Student: How can a binder grip a surface that mixes acidic and basic side chains with exposed hydrophobic ones? That is the problem at this site on BrxF, the BREX-3 system P-loop-containing protein.

The target is: MKLRDLIKQMQTNYYKMLVIVDNGRQPEKIIRPLQQEGWTAVDVTDAVLKLIESIPENKVKVRIGGKLKEWFHSLPDRLILYNTTILYSPELGRLNPVGAFKYKSREKEIIVLLEGRLAGNRIQYSHYGRPDYAEMDVSEVIHARMEDIDG

The starting minibinder, our first baseline, is: SKKEALKEVAEALMEVAKDRVESASIELKPDTMSFYAKLFNGNDLRLSIYPLPKGLFAVNIVRIVKDEDGDEYIYNSYKRLTKEEIKEVVEEQ

This is the structural model for those sequences.
């Protein structure tokens, strides 16, 4: 399956989102081909950790979601979001890489690289019963495993 | 400076990891760092670290663990830690 074919599909979708399951942590496989085509790559862990500095310690859980929305509004319209695992953190309010950005993909084109296990139209992260457990429905967005994507 | 604080943490982590892990590596950026370790038991540990005021650090802790059936699971948390507490994360595995 070609990366550019997946991008064409997401661009015609209601949610202009492409979710890539990247357990091998190889973001350059996506970033490098798109470098010259107006896509901006964003390290989400670096961004979130920097945003936390301005938040009082006891208010991080309740305020980080709002800080992310504000920060995201300032970003360009074509985004590759990688290193997203921090968004599963229970200490940060259990945001998740799909839910955090899906609504925004009505207005921006968003490629999200995430860690998890894809089965059918659901992605599972962590283990049932653990504080960072997430189950994400991807039936409304274009999605693929990194290992199934050809340059 | 943030870079100097991160260099101190990086040196401390490599020293602690020396005899506890199969391999370790560090990536330093101007104001963040990541630490990646393969443990002897087959699990992995990843830390992403940003300096905060008063000797604290914002730390994302990711553990990659194989369960009894050989399935691989990734666990994630966020904490504010001192340099000594960051070292303890590696020591405790």
């Amino acid at each position: 399956m070609k990366l550019r074919d997946l991008i064409k599909q997401m661009q015609t979708n209601y949610y202009k989102m492409l979710v890539i399951v990247d357990n091998g942590r190889q973001p350059e496989k996506i970033i490098r081909p798109l470098q010259q085509e107006g896509w901006t790559a964003v390290d989400v862990t670096d961004a979130v950790l920097k945003l936390i500095e301005s938040i009082p310690e006891n208010k991080v859980k309740v305020r980080i979601g709002g800080k992310l929305k504000e920060w995201f509004h300032s970003l360009p319209d074509r985004l590759i979001l990688y290193n997203t695992t921090i968004l599963y953190s229970p200490e940060l309010g259990r945001l998740n890489p799909v839910g955090a950005f899906k609504y925004k993909s009505r207005e921006k084109e968003i490629i999200v690289l995430l860690e998890g296990r894809l089965a059918g139209n659901r992605i599972q992260y962590s283990h049932y019963g653990r504080p960072d457990y997430a189950e994400m429905d991807v039936s409304e967005v274009i999605h693929a495993r990194m290992e199934d994507i050809d340059g | 400076s943030k870079k100097e604080a991160l260099k101190e943490v990086a040196e401390a982590l490599m020293e602690v990891a020396k005899d506890r892990v199969e391999s370790a590596s560090i990536e330093l950026k101007p104001d963040t760092m990541s630490f990646y370790a393969k443990l002897f038991n087959g699990n992995d540990l990843r830390l992403s670290i940003y300096p905060l005021p008063k000797g604290l650090f914002a730390v994302n802790i990711v553990r990659i663990v194989k369960d009894e059936d050989g399935d691989e699971y990734i666990y994630n948390s966020y904490k504010r830690l001192t340099k000594e507490e960051i070292k303890e994360v590696v020591e405790e595995q």

Tutor: It has to cover nonpolar surface while finding partners for the polar groups it buries. All structures and outcomes here are predictions, with no measurements behind them.

Student: Do R46L and L52M weaken or strengthen binding?

Tutor: They weaken predicted binding greatly. On binder strand 3, Arg46 forms a salt bridge with target Glu115 and lies against target Arg25, whereas leucine makes no lasting contact. Met52 touches target Glu53 as Leu52 does, so losing arginine is the likelier cause.

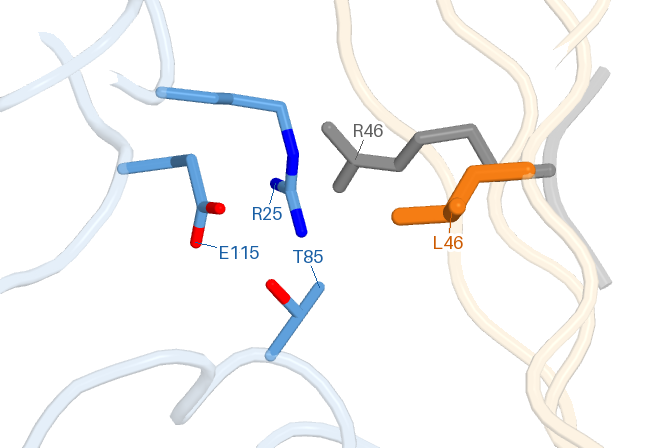
R46L is shown with target Arg25, Thr85 and Glu115, the old side chain gray, the new orange and the target's residues blue. In every panel, a dashed line is a polar contact in that particular model; the text follows the consensus of the predictions, so the two can differ.

Student: If built, would a design with T32Y and I74Y beat the baseline?

Tutor: Probably not; they are predicted to be even. In a binder loop, Tyr32 trades threonine's hydrogen bond to target Asp46 for one to target Asn83. On strand 5, Tyr74 shifts a backbone hydrogen bond from target Tyr125 to Ser126. The rings reach more surface, with no evident net benefit.

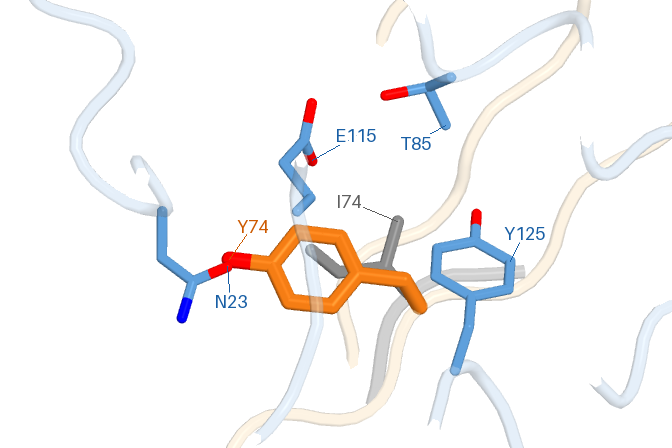
I74Y is shown with target Asn23, Glu115 and Tyr125.

Student: Do V62R and N76H weaken or strengthen the association?

Tutor: They are predicted to weaken it. Arg62, on binder strand 4, pairs with target Glu115, but binder Arg46 loses that pairing. His76 keeps asparagine's hydrogen bond to the backbone of target Thr85, while binder Tyr78 loses its backbone bond to target Glu91. The larger residues may displace existing contacts.

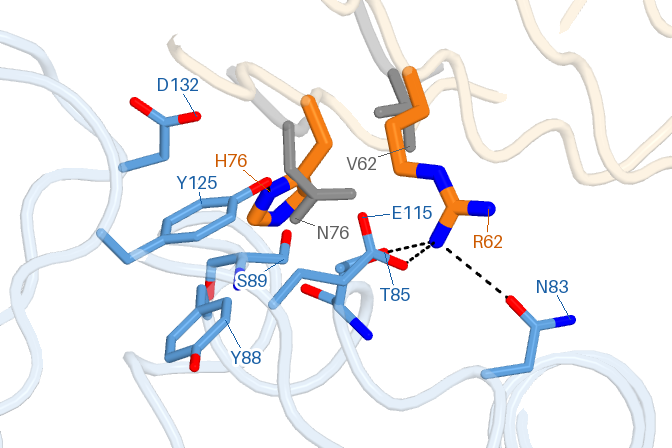
N76H and V62R are shown with target Thr85, Ser89 and Glu115.

Student: Is binding weaker or stronger with Y36F and I49V?

Tutor: Neither; the prediction is steady. Removing the hydroxyl from Tyr36, on binder strand 2, removes a hydrogen bond to target Arg25 that appears dispensable. Binder position 49 only grazes target Leu49 either way.

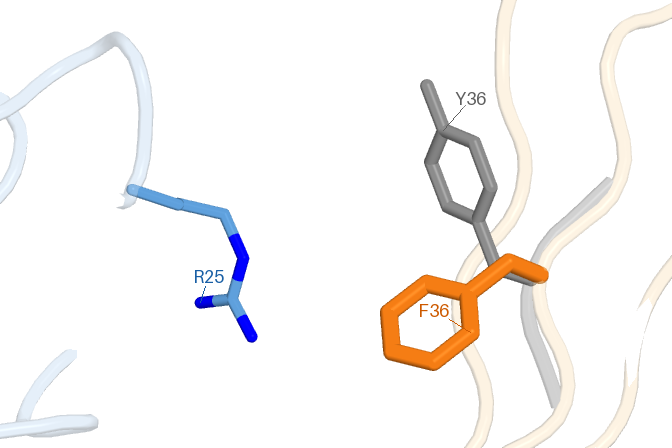
Y36F is shown with target Arg25.

Student: Would S77K with Y78H outperform the baseline?

Tutor: Probably not; predicted binding falls far short. Binder Tyr78 rests against target Leu49, Ile52, Glu91 and Leu92, and the smaller, more polar histidine keeps only the packing on Ile52 and Leu92. Position 77 stays marginal, so poorer hydrophobic coverage is a plausible cause.

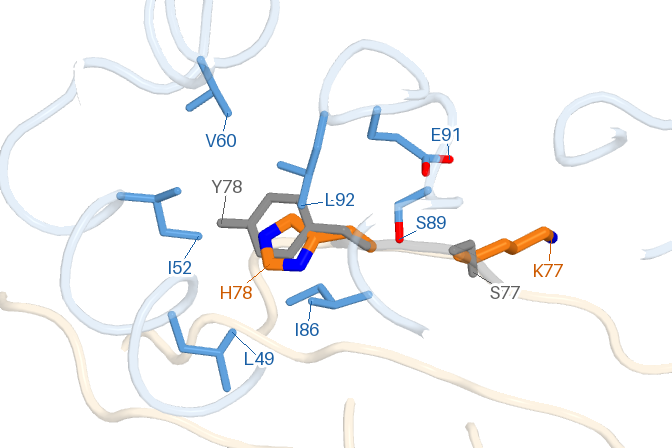
Y78H and S77K are shown with target Leu49, Ile52, Glu91 and Leu92.

Student: Do D44E, I74V and N76S loosen or tighten the association?

Tutor: They tighten it in the model, and this design becomes the baseline. Binder Glu44 reaches a salt bridge with target Arg25 that the shorter aspartate lacks. Val74 adds target Asn23 to isoleucine's packing partners, and Ser76 preserves the bond to the backbone of target Thr85. Binder Arg46 loses its bridge to target Glu115, so that pairing seems inessential. No edit can take sole credit.

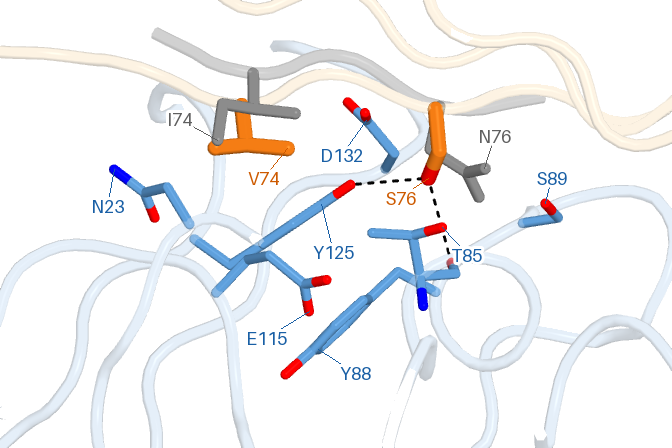
N76S and I74V are shown with target Asn23, Thr85 and Tyr125.

Student: Do K54G and D69N weaken or strengthen binding?

Tutor: They strengthen predicted binding, and both carry forward. These binder loop positions have no stable target contact before or after, so the contacts don't explain the gain.

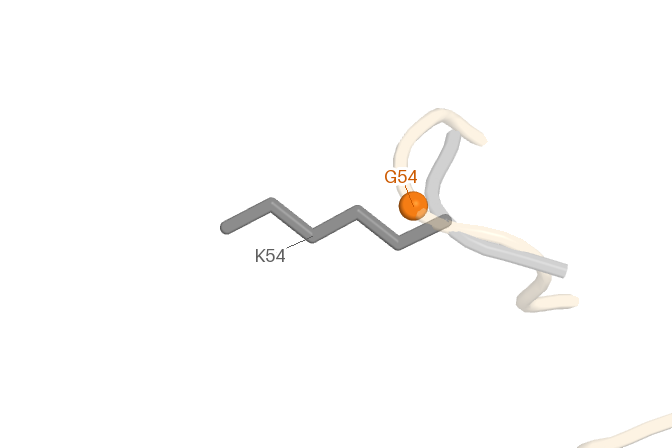
K54G is shown with no target residue close enough to draw.

Student: Assuming a design with P53A and R80D were built, would it beat the baseline?

Tutor: Probably not; it is expected to fall short. Binder Arg80 lies against target Glu57, and aspartate puts a negative charge there, which likely repels. Ala53 also loses proline's faint contact with target Glu53.

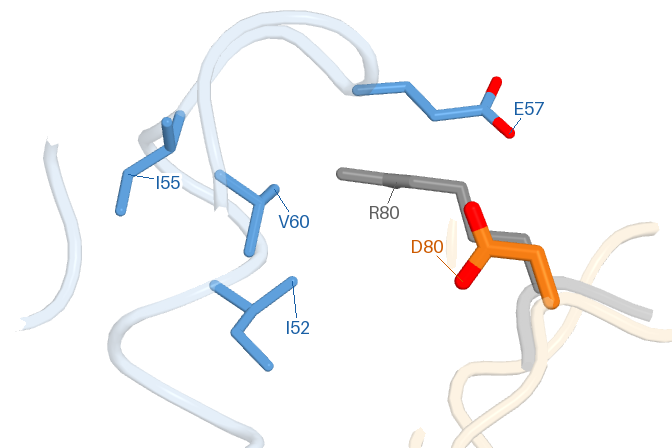
R80D is shown with target Ile52, Ile55 and Glu57.

Student: Do E72L and Y73D weaken or strengthen the association?

Tutor: Neither, as modelled, so the baseline stays. On binder strand 5, Asp73 replaces tyrosine's packing on target Arg117 with a salt bridge. Leu72, however, gives up glutamate's hydrogen bond to target Asn23 and bridge to target Arg25. Gain and loss may cancel.

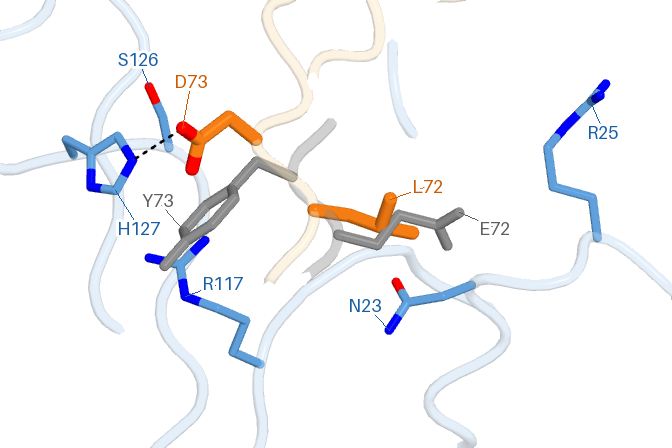
Y73D and E72L are shown with target Asn23, Arg25, Arg117 and His127.

Student: What do Y50D and S76R do to binding?

Tutor: They weaken it sharply in the prediction. Binder Tyr50 normally covers target Leu49, Lys50 and Glu53, while Ser76 fits against target Thr85. Losing a ring and crowding a small site could both hurt, but this design has no reliable bound arrangement from which to read new contacts.

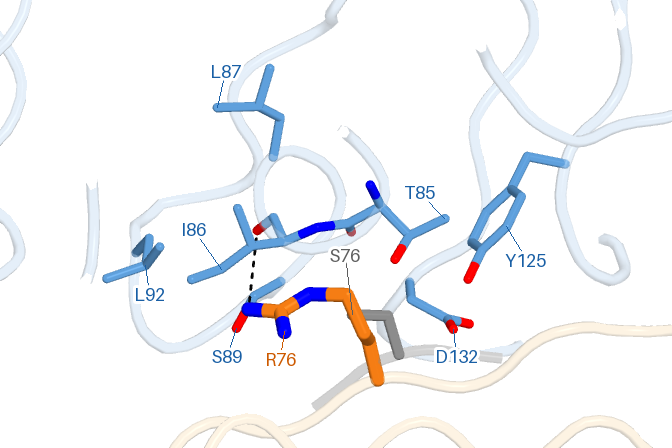
S76R is shown with target Thr85, Ser89, Tyr125 and Asp132.

Student: Would K29G with L52I bind better than the baseline?

Tutor: Probably not; computed binding is weaker. Glycine removes the salt bridges from Lys29, in a binder loop, to target Asp43 and Asp46. Ile52 also loses leucine's contact with target Glu53, so either edit may contribute.

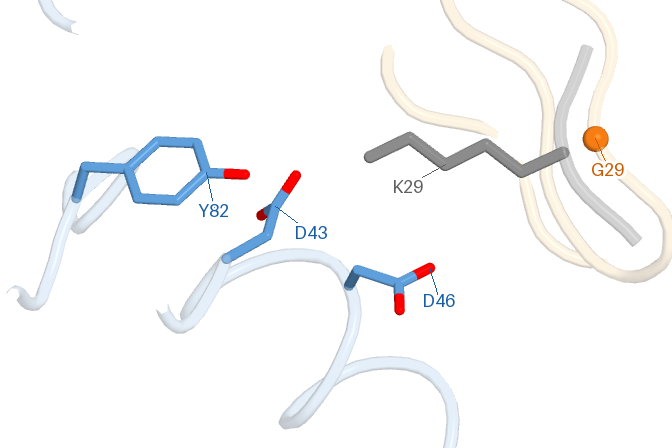
K29G is shown with target Asp43, Asp46 and Tyr82.

Student: Is the association weaker or stronger with K2N, Y50D and N60V?

Tutor: Weaker, by prediction. Asn2, in the binder's first helix, loses lysine's bridge to target Glu53. Binder Asp50 pairs with target Lys50 but sits near acidic target Asp46 and Glu53. Val60 exchanges a hydrogen bond to target Thr85 for packing on target Leu49. Poorer charge matching may outweigh the gains.

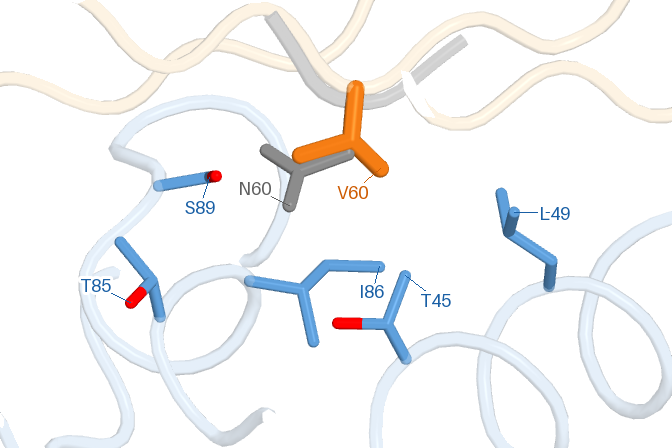
N60V is shown with target Thr45, Leu49, Thr85 and Ile86.

Student: Do Y75Q and S76L weaken or strengthen binding?

Tutor: They weaken modelled binding greatly. Binder Tyr75 lies across target Ser126, His127 and Arg130, whereas glutamine merely brushes target Asp132. Leu76 still touches the target but loses serine's hydrogen bonds. Both changes plausibly loosen strand 5.

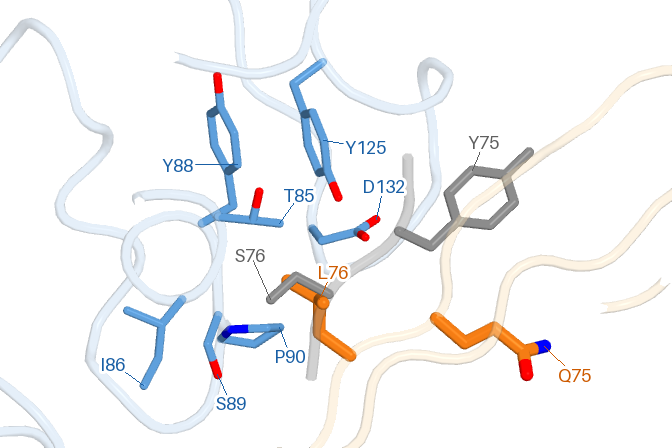
S76L and Y75Q are shown with target Thr85, Ser89, Tyr125 and Asp132.

Student: If built, would a design with K29H and R80N beat the baseline?

Tutor: Probably not; it is predicted to fall far short. Binder His29, likely neutral, loses the bridges to target Asp43 and Asp46. Asn80 still touches target Glu57 but lacks arginine's complementary charge. Positive charge seems useful at these positions.

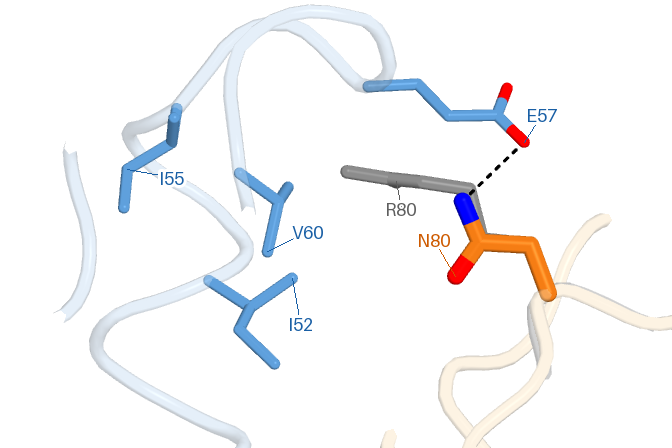
R80N is shown with target Ile52, Ile55 and Glu57.

Student: Do D31E and A58G weaken or strengthen the association?

Tutor: They strengthen the predicted association, giving a new baseline. In a binder loop, Asp31 only touches target Lys50, while Glu31 forms a salt bridge, perhaps through longer reach. Gly58, like alanine, scarcely meets target Leu49, and binder Arg80 gains a hydrogen bond to the backbone of target Ile52. Each edit's share is unknown.

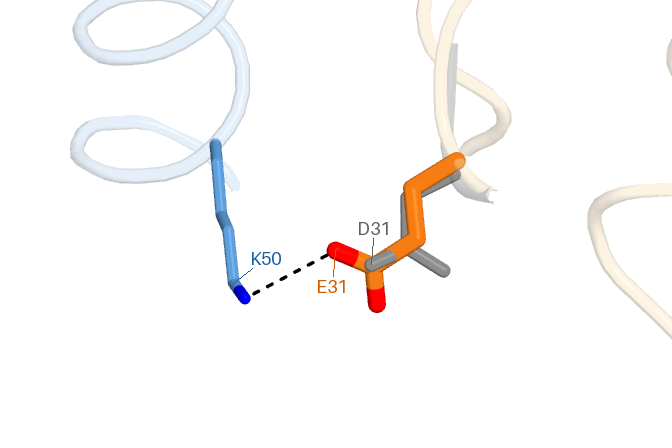
D31E is shown with target Lys50.

Student: Is binding weaker or stronger with L52N, G58E and S77K?

Tutor: Much weaker, as computed. Binder Asn52 largely loses leucine's packing on target Glu53, and Lys77 loses serine's faint contacts. Glu58 presses a charge against hydrophobic target Leu49, which may carry a cost in shedding water.

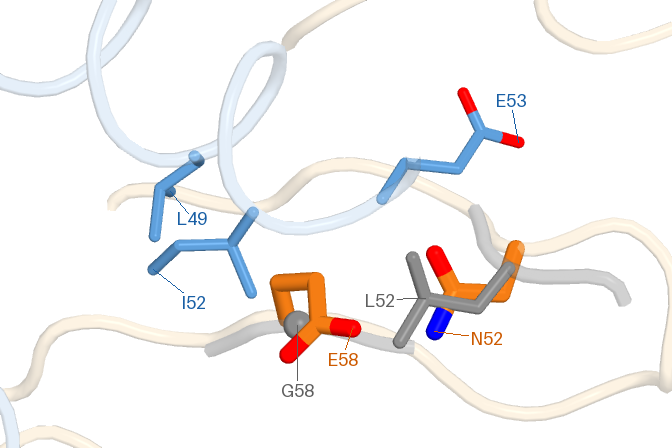
G58E and L52N are shown with target Leu49, Ile52 and Glu53.

Student: Which design is best overall?

Tutor: The one carrying D31E, D44E, K54G, A58G, D69N, I74V and N76S. It is predicted to bind far better than the start, with a confidently modelled interface.

Its sequence is: SKKEALKEVAEALMEVAKDRVESASIELKPETMSFYAKLFNGNELRLSIYPLPGGLFGVNIVRIVKDENGDEYVYSSYKRLTKEEIKEVVEEQ

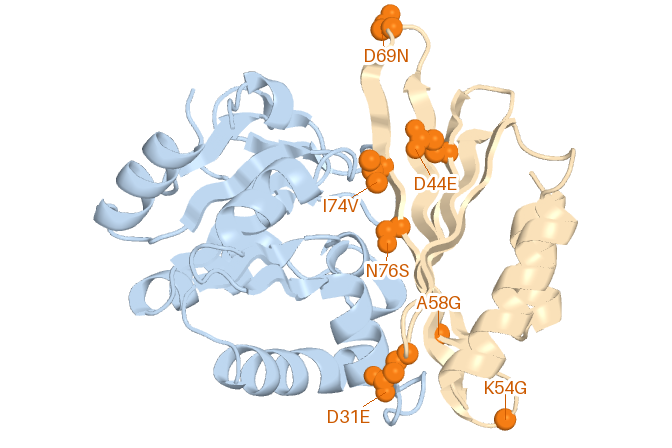
The final complex shows the target in pale blue, the binder in pale orange and side chains that differ from the start as orange spheres.

Student: What does this target want from a binder?

Tutor: The predictions favor aromatic coverage flanked by matched charges, though edits made together leave individual roles inferred. Binder Tyr50 and Tyr78 cover the region around target Leu49, and Tyr75 lies against target His127 and Arg130. Binder position 76 seems to suit a small hydrogen-bonding residue such as serine.

They also favor positive side chains at binder positions 2, 29 and 80, facing target acids, and glutamates at 31, 44 and 72, facing target Lys50 or Arg25, with binder Arg46 and Leu52 retained. They disfavor losing those tyrosines, adding bulk at 76, or placing acids at 50, 58 or 80.